The target is a heavy-metal-associated domain-containing protein from Actinomycetes.

Target sequence: MTETVYDVKGMTCGHCVASVTAEVGKIAGVTGVLVDLRSGAVTVSSTAPLTRSDVAAAVDEAGYELTGVRS

Starting nanobody, numbered sequentially along its chain: DVQLVESGGGLVQAGGSLRLSCAASGFTFSDDFMYWGRQAPGKGREWVSGISAIRGITAYASSVKGRFTISRDNAKNTLYLQMNNLKPEDTALYYCAREVIVRGPSGAYAFDHWGQGTQVTVSS

A model of the two together, with the target as the first chain:
Amino acid sequence: MTETVYDVKGMTCGHCVASVTAEVGKIAGVTGVLVDLRSGAVTVSSTAPLTRSDVAAAVDEAGYELTGVRS
Amino acid sequence: DVQLVESGGGLVQAGGSLRLSCAASGFTFSDDFMYWGRQAPGKGREWVSGISAIRGITAYASSVKGRFTISRDNAKNTLYLQMNNLKPEDTALYYCAREVIVRGPSGAYAFDHWGQGTQVTVSS
Repeated sequence: MTETVYDVKGMTCGHCVASVTAEVGKIAGVTGVLVDLRSGAVTVSSTAPLTRSDVAAAVDEAGYELTGVRS
Repeated sequence: DVQLVESGGGLVQAGGSLRLSCAASGFTFSDDFMYWGRQAPGKGREWVSGISAIRGITAYASSVKGRFTISRDNAKNTLYLQMNNLKPEDTALYYCAREVIVRGPSGAYAFDHWGQGTQVTVSS
């Protein structure tokens, strides 16, 4: 199990939390999603490391942009 | 069976404080992201705060920024919400939830579980 923090741009409202959680939660191996609107941080737990491209696609589908990965 | 039992609600004056507790059982509490939500009369459910399982990373809705603090005690299987500087608009049924992402044949997560809630009423 790992927890990885991603930087996501464009999240400005409370409903963004539900959208990002739903799309990121669809990625195989994801076990938890926590969205922080203030910092733009999205914390993801997974059974194995996720690819940046899978996370970027999920964030884009929710309507936002992946801009970085924190550790 | 998964059980989440909220407590600590009540009637409080604006500016006051309350501490909510959520007793968890029926799952490995330390493995799951946990969060607090609330539902005010006539409104939809609102996400309030969450906390990650391993690193204890926290997040808050803008409406409770700087006033609420989420924490967890994995030894006691208990989630907490410290609510300070309460406002009438914080009046709601508060519930805790575990975030469960369960893989089926399609690879999608299934649902959140949440408790019955504890009522918080803030008078002006």

All structures and binding effects here are model predictions, and experiments might show something different.

## Position 52

The binder's Ser52, in CDR2, hydrogen-bonds to target Glu3. What is p.Ser52Pro predicted to do to the interaction?

It loosens it greatly, and no reliable complex emerges. Proline lacks the hydroxyl and restricts the backbone, either of which could unsettle CDR2. The starting design remains the template, the best design so far, on which each variant is built.

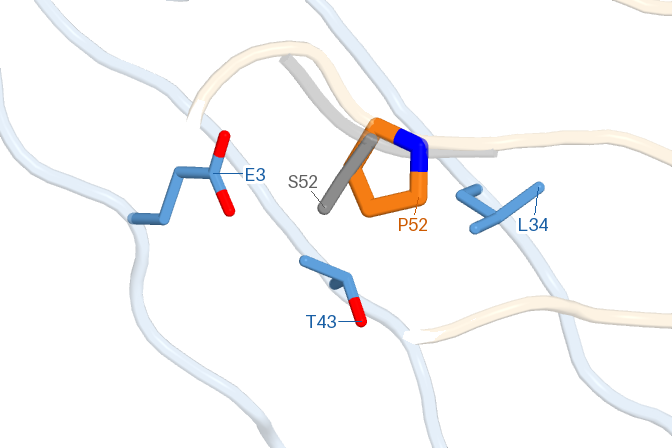
The site of p.Ser52Pro, with the old side chain gray, the new one orange, and target Glu3, Leu34 and Thr43 blue. In every panel, a dashed line is a polar contact in that particular model; the description keeps to bonds found in a majority of the models.

## Position 107

Gly107 in the binder's CDR3 only grazes target Lys26. Is the p.Gly107Asn variant expected to bind worse?

No, better, and it becomes the template. Asn107 still only grazes that lysine, but the binder's Ala108 now rests against target Gly25 and Lys26. Replacing a flexible glycine may settle the loop against the target helix.

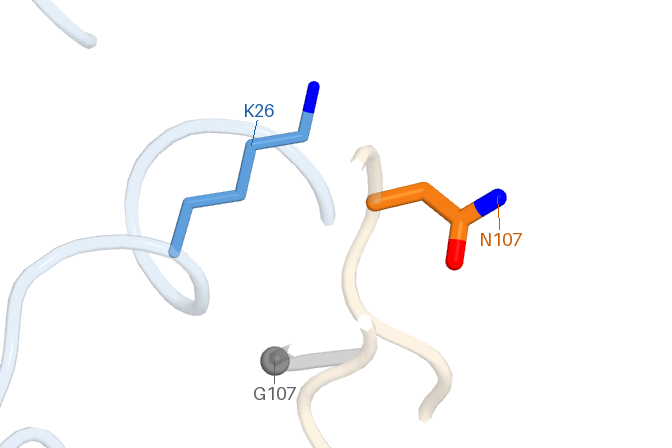
The p.Gly107Asn mutation beside target Lys26.

## Positions 54, 55 and 103

The binder's Ile54 and Arg55 make backbone hydrogen bonds to target Glu3 and reach target Met1 and Ser71, respectively. Its Arg103, in CDR3, bonds to the backbone of target Gly25, Ile27 and Val30. What would you expect p.Ile54Leu, p.Arg55Gly and p.Arg103Trp to do to binding?

Probably weaken it severely; the model finds no convincing pose. Losing both arginine side chains may release both ends of the interface, though no single mutation can be blamed.

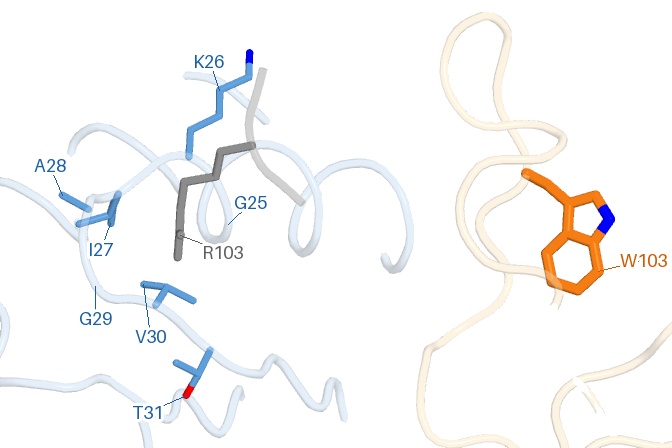
The p.Arg103Trp mutation with target residues Gly25 through Thr31.

## Positions 55, 59 and 103

The binder's Ala59, in CDR2, lies against target Leu34 and Asp36. Does p.Ala59Gly, with p.Arg55Gly and p.Arg103Phe at those same hydrogen-bonding arginines, weaken or strengthen the predicted association?

It weakens it greatly, leaving no dependable structure. Two glycines could slacken CDR2, and a phenylalanine ring cannot replace arginine's hydrogen bonds.

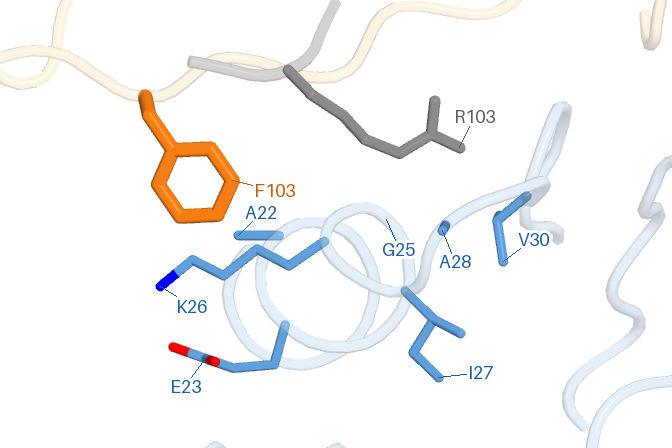
The p.Arg103Phe mutation near target Gly25, Ile27 and Val30.

## Positions 33, 103 and 106

Phe33 in the binder's CDR1 covers target Glu3, Gly32, Val33, Leu34, Thr43 and Ser45. In CDR3, Arg103 holds the target backbone and Ser106 brushes target Lys26. Do p.Phe33Ile, p.Arg103Phe and p.Ser106Thr do anything to binding?

Yes, they are predicted to weaken it sharply. Ile33 reaches only target Gly32, Val33 and Leu34, Phe103 has no lasting contact, and Thr106 brushes target Ala22. The binder's Ala108 also leaves the helix. Reduced packing and lost hydrogen bonds probably add up.

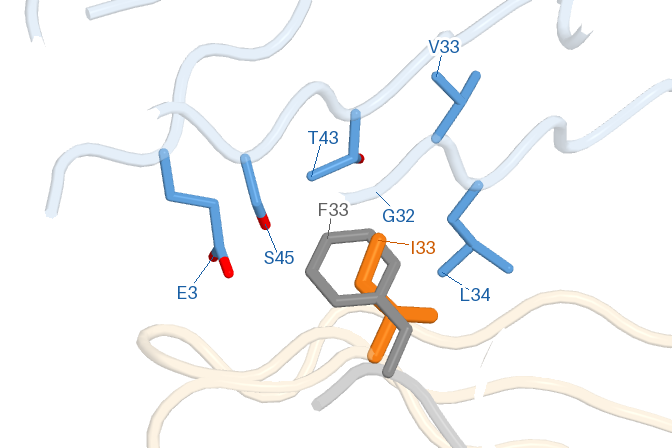
The p.Phe33Ile mutation with target Glu3, Gly32, Val33, Leu34, Thr43 and Ser45.

## Positions 50 and 103

The binder's Gly50, in CDR2, just reaches target Leu34, while its Arg103 bonds to target Gly25, Ile27 and Val30. What do p.Gly50Phe and p.Arg103Trp do to the modelled interaction?

They loosen it drastically, and the binder cannot be placed with confidence. A ring may not fit where glycine sits, but the loss of arginine's bonds could equally be responsible.

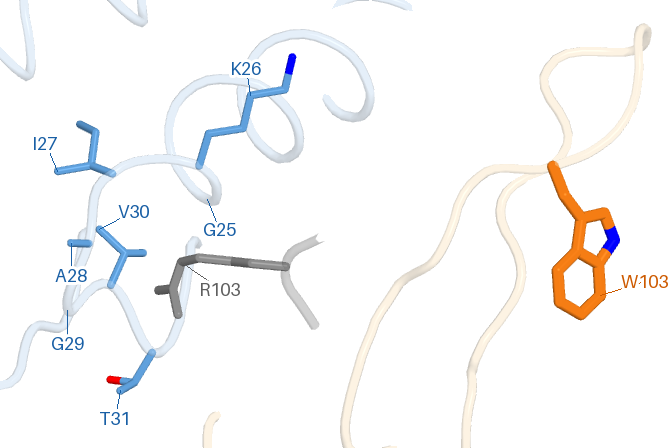
The p.Arg103Trp mutation alongside the target stretch from Gly25 to Thr31.

## Positions 33 and 52

The binder's Phe33 lies across the target's strands, and its Ser52 bonds to target Glu3. Is the variant with p.Phe33Tyr and p.Ser52Asp predicted to bind worse?

Yes, far worse, with no trustworthy pose. Aspartate would bring a negative charge beside the glutamate, and tyrosine's hydroxyl may crowd the strands. The two effects cannot be separated here.

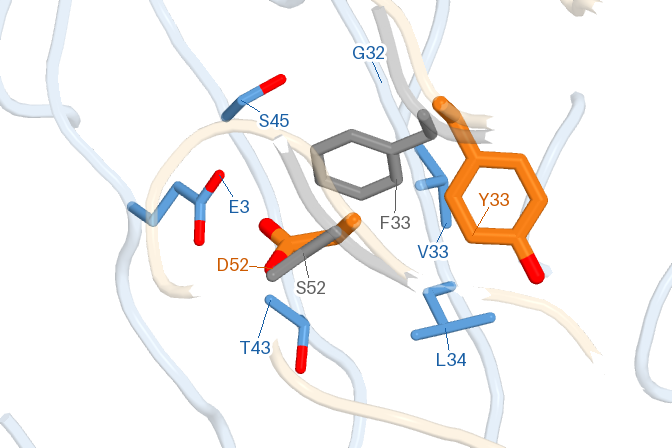
The p.Phe33Tyr and p.Ser52Asp mutations near target Glu3, Leu34 and Thr43.

## Position 59

The binder's small Ala59 sits against target Leu34 and Asp36. What would you expect p.Ala59Lys to do to binding strength, if anything?

Probably weaken it a great deal, and no reliable complex is modelled. Lysine could in principle pair with the target's aspartate, but this spot seems too tight for a long, charged chain.

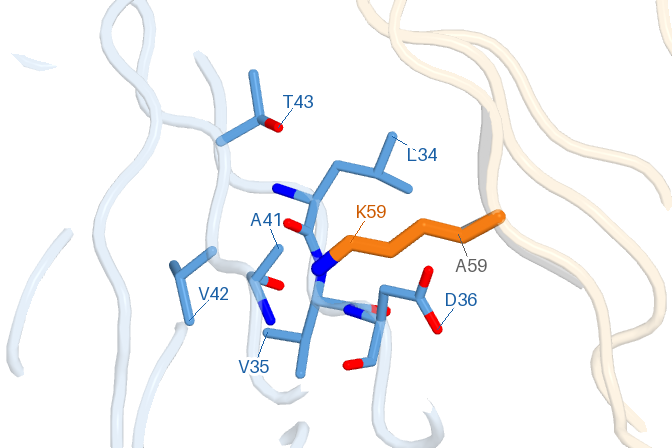
The p.Ala59Lys mutation near target Leu34, Val35 and Asp36.

## Positions 55, 103 and 107

The binder's Arg55 bonds to target Glu3 and Ser71, its Arg103 holds the backbone around the helix end, and its Asn107 skims target Lys26. Do p.Arg55Lys, p.Arg103Tyr and p.Asn107Trp weaken or strengthen the association?

They greatly weaken it in the model, and the binder shifts. Lys55 keeps both partners, but neither aromatic residue finds a steady contact, and the binder's Glu99 loses its bond to target Val33. The damage therefore seems to lie mainly in CDR3.

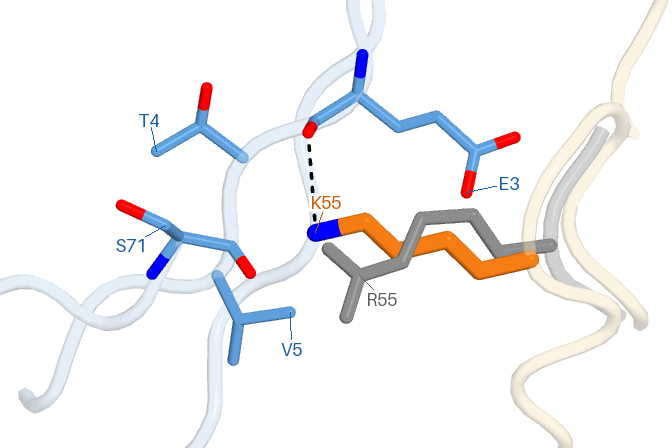
The p.Arg55Lys mutation with target Glu3, Thr4, Val5 and Ser71.

## Positions 33, 54 and 106

The binder's Phe33 spans the strands, its Ile54 touches target Met1 and Glu3, and its Ser106 skims target Lys26. Do p.Phe33Ser, p.Ile54Leu and p.Ser106Lys affect predicted binding at all?

Yes, they weaken it. Ser33 merely grazes target Ser45, and Leu54 keeps only target Glu3. Lys106 gains a backbone bond to target Lys26 and binder Arg55 a salt bridge to target Glu3, apparently too little to offset the missing ring.

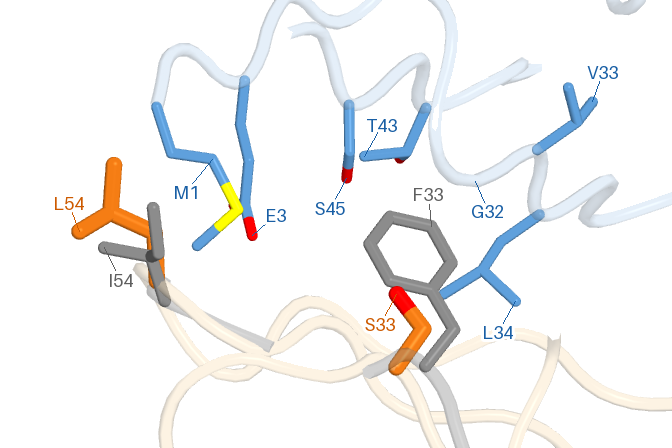
The p.Phe33Ser and p.Ile54Leu mutations near target Met1, Glu3, Leu34 and Ser45.

## Positions 57, 105 and 107

The binder's Ile57, in CDR2, lightly touches target Glu3, Val5, Leu34 and Thr43. In CDR3, Pro105 has no steady partner and Asn107 grazes target Lys26. What do p.Ile57Thr, p.Pro105Tyr and p.Asn107Gly do to the computed interaction?

They loosen it. Thr57 meets target Thr43 and Tyr105 brushes target Lys26, but binder Arg103 loses its bonds to target Gly25 and Val30. Binder Ala108 also leaves target Gly25, consistent with glycine making the loop mobile again.

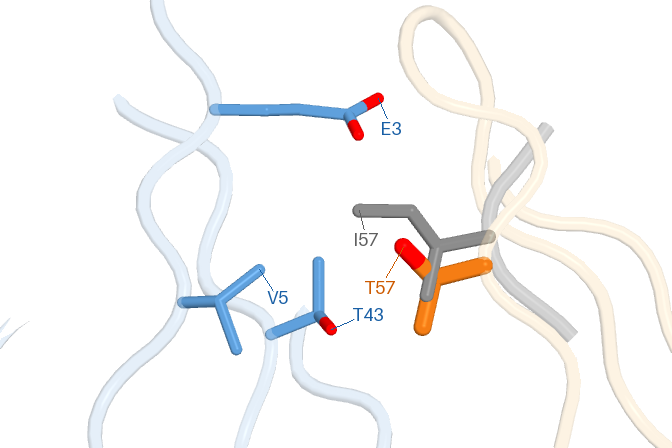
The p.Ile57Thr mutation with target Glu3, Val5 and Thr43.

## Positions 52 and 99

The binder's Ser52 bonds to target Glu3, and its Glu99, in CDR3, to the backbone of target Val33. Is the variant with p.Ser52Thr and p.Glu99His expected to bind worse?

No, better, and both mutations join Asn107 in the template. Both bonds survive, while Thr52 adds packing against target Leu34 and Thr43, and His99 against target Gly32. The binder's Tyr35 also gains a bond to the backbone of target Val33. A closer fit probably explains the gain, though neither mutation is tested alone.

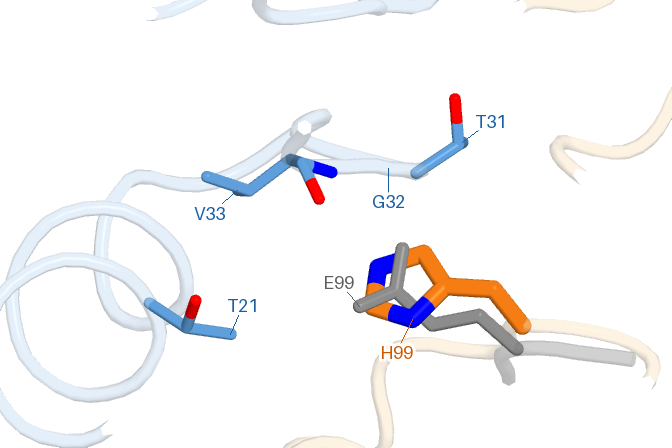
The p.Glu99His mutation with target Thr21, Thr31, Gly32 and Val33.

## Positions 31, 32 and 112

The binder's Asp31 and Asp32 in CDR1 and Asp112 in CDR3 make no lasting target contact. What would you expect p.Asp31Asn, p.Asp32Tyr and p.Asp112Leu to do to binding?

Probably weaken it. Asn31 meets target Met1, Tyr32 grazes target Thr31, and Leu112 stays clear. Binder His99 trades its hydrogen bond to target Val33 for simple packing, and binder Ala108 loses target Gly25, suggesting an indirect cost in CDR3.

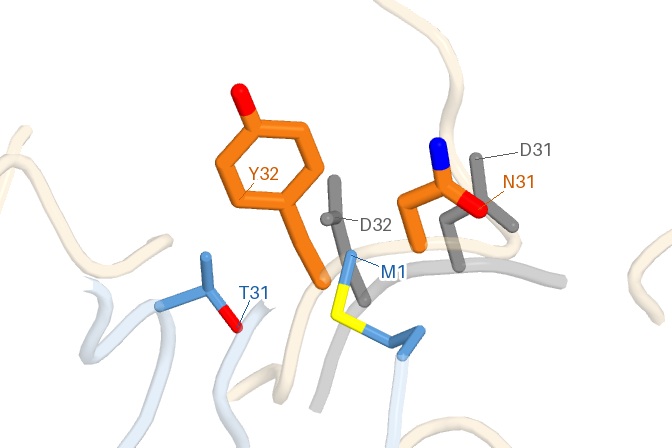
The p.Asp31Asn and p.Asp32Tyr mutations with target Met1 and Thr31.

## Positions 54 and 103

The binder's Ile54 rests on target Met1 and Glu3, and its Arg103 now bonds to the backbone of target Gly25 and Val30. Do p.Ile54Met and p.Arg103Met weaken or strengthen the predicted association?

They weaken it greatly, and the pose moves. Met54 lies against target Thr2 and Glu3, Met103 has no stable partner, and binder His99 loses target Gly32 and Val33. Without a side-chain hydrogen-bond donor at 103, CDR3 may drift.

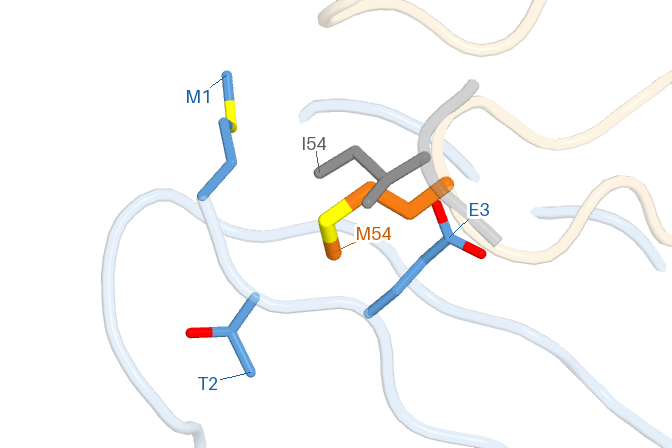
The p.Ile54Met mutation with target Met1, Thr2 and Glu3.

## Positions 32, 103 and 112

The binder's Asp32 and Asp112 lack steady target partners, whereas its Arg103 bonds to target Gly25 and Val30. Do p.Asp32Tyr, p.Arg103His and p.Asp112Leu do anything to binding?

Yes, they are predicted to strengthen it, and all three enter the template. His103 keeps only the bond to the backbone of target Val30, while Tyr32 and Leu112 make no lasting contact. Binder Ile101 gains target Gly32, and binder Ala108 loses target Gly25. The retained bond may be why histidine is tolerated, but the contacts do not explain the improvement.

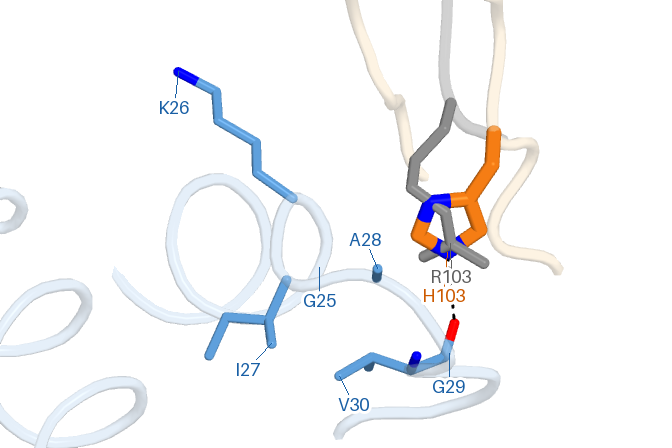
The p.Arg103His mutation with target residues Gly25 through Val30.

## Positions 54 and 55

The binder's Ile54 and Arg55 both hold target Glu3 through their backbones; the first also touches target Met1, and the second bonds to target Ser71. What are p.Ile54Met and p.Arg55His predicted to do to the interaction?

They loosen it severely. Met54 keeps target Glu3 but loses target Met1, and His55 is left with only a hydrogen bond to that glutamate. Histidine may be too short to bridge to target Ser71, although methionine could share the blame.

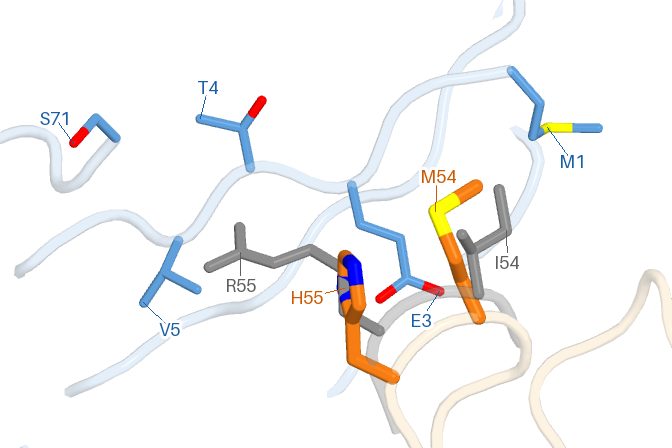
The p.Ile54Met and p.Arg55His mutations near target Met1, Glu3 and Ser71.

## Lysine at position 33

In the template, the binder's Phe33 covers target Glu3, Gly32, Val33, Leu34 and Ser45. Is the p.Phe33Lys variant expected to bind worse?

Yes, much worse, with no credible pose. Despite the nearby glutamate, replacing a broad ring with a partly buried charge is probably costly.

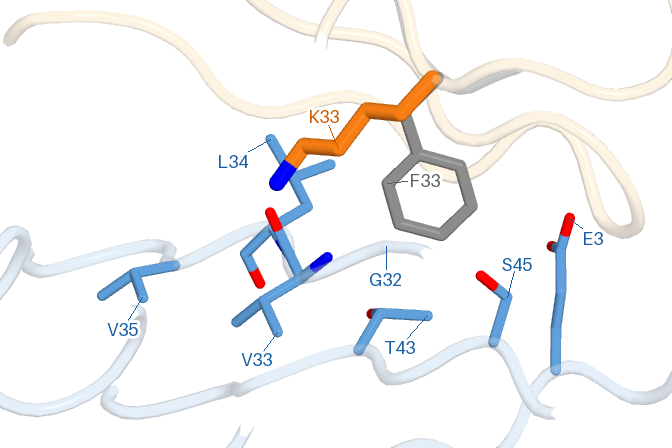
The p.Phe33Lys mutation near target Glu3, Gly32, Val33 and Leu34.

## Glutamine at position 33

The binder's Phe33 still lies across that patch of strands. What would you expect the uncharged replacement p.Phe33Gln to do to binding strength?

Probably weaken it greatly, so the template stands. Gln33 bonds to the backbone of target Val33, and binder Arg55 gains a salt bridge to target Glu3. However, the ring's packing disappears, and binder Tyr35 loses target Leu34. Coverage seems to matter more here than an added polar bond.

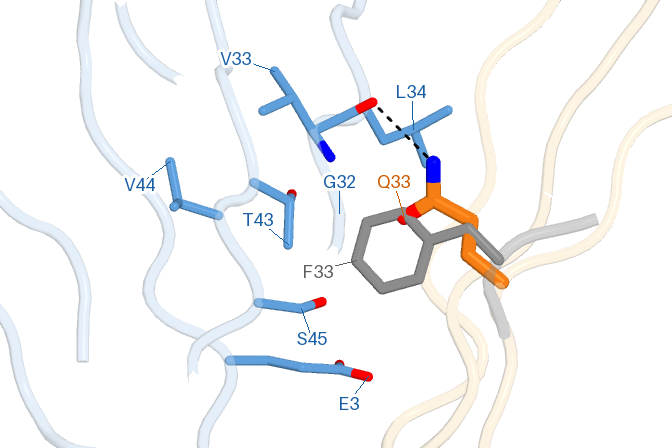
The p.Phe33Gln mutation near target Gly32, Val33, Leu34 and Ser45.

## The resulting design

Which design comes out best?

It carries p.Asp32Tyr, p.Ser52Thr, p.Glu99His, p.Arg103His, p.Gly107Asn and p.Asp112Leu, and is predicted to bind far better than the starting nanobody.

Final sequence: DVQLVESGGGLVQAGGSLRLSCAASGFTFSDYFMYWGRQAPGKGREWVSGITAIRGITAYASSVKGRFTISRDNAKNTLYLQMNNLKPEDTALYYCARHVIVHGPSNAYAFLHWGQGTQVTVSS

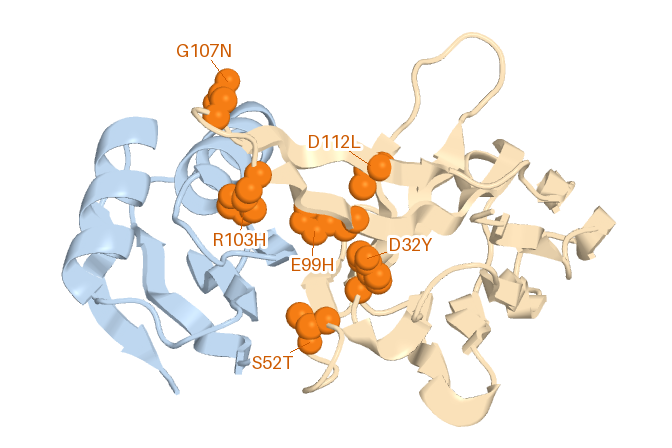
The final complex, with the target pale blue, the binder pale orange and the side chains that differ from the start as orange spheres.

## What does this target want from a binder?

The predictions favor broad packing on the target's strands, flanked by hydrogen bonds. Binder Phe33 supplies the central ring, while Tyr35 and His99 bond to the backbone of target Val33 and Ile101 covers target Gly25, Thr31 and Gly32.

In CDR2, they favor a small hydroxyl-bearing residue at 52, with the backbone of positions 53 to 55 also holding target Glu3. The best design keeps hydrophobic Ile54, a long Arg55 reaching target Ser71, and a small Ala59. In CDR3, they favor arginine or histidine at 103, bonding to the backbone of target Val30, and asparagine over glycine at 107.

The clearest predicted liabilities are lysine or glutamine at binder position 33, proline at 52 and lysine at 59. Aspartate at 52, glycine or histidine at 55, and tryptophan, phenylalanine, tyrosine or methionine at 103 also look worth avoiding, though each is tested only alongside other mutations.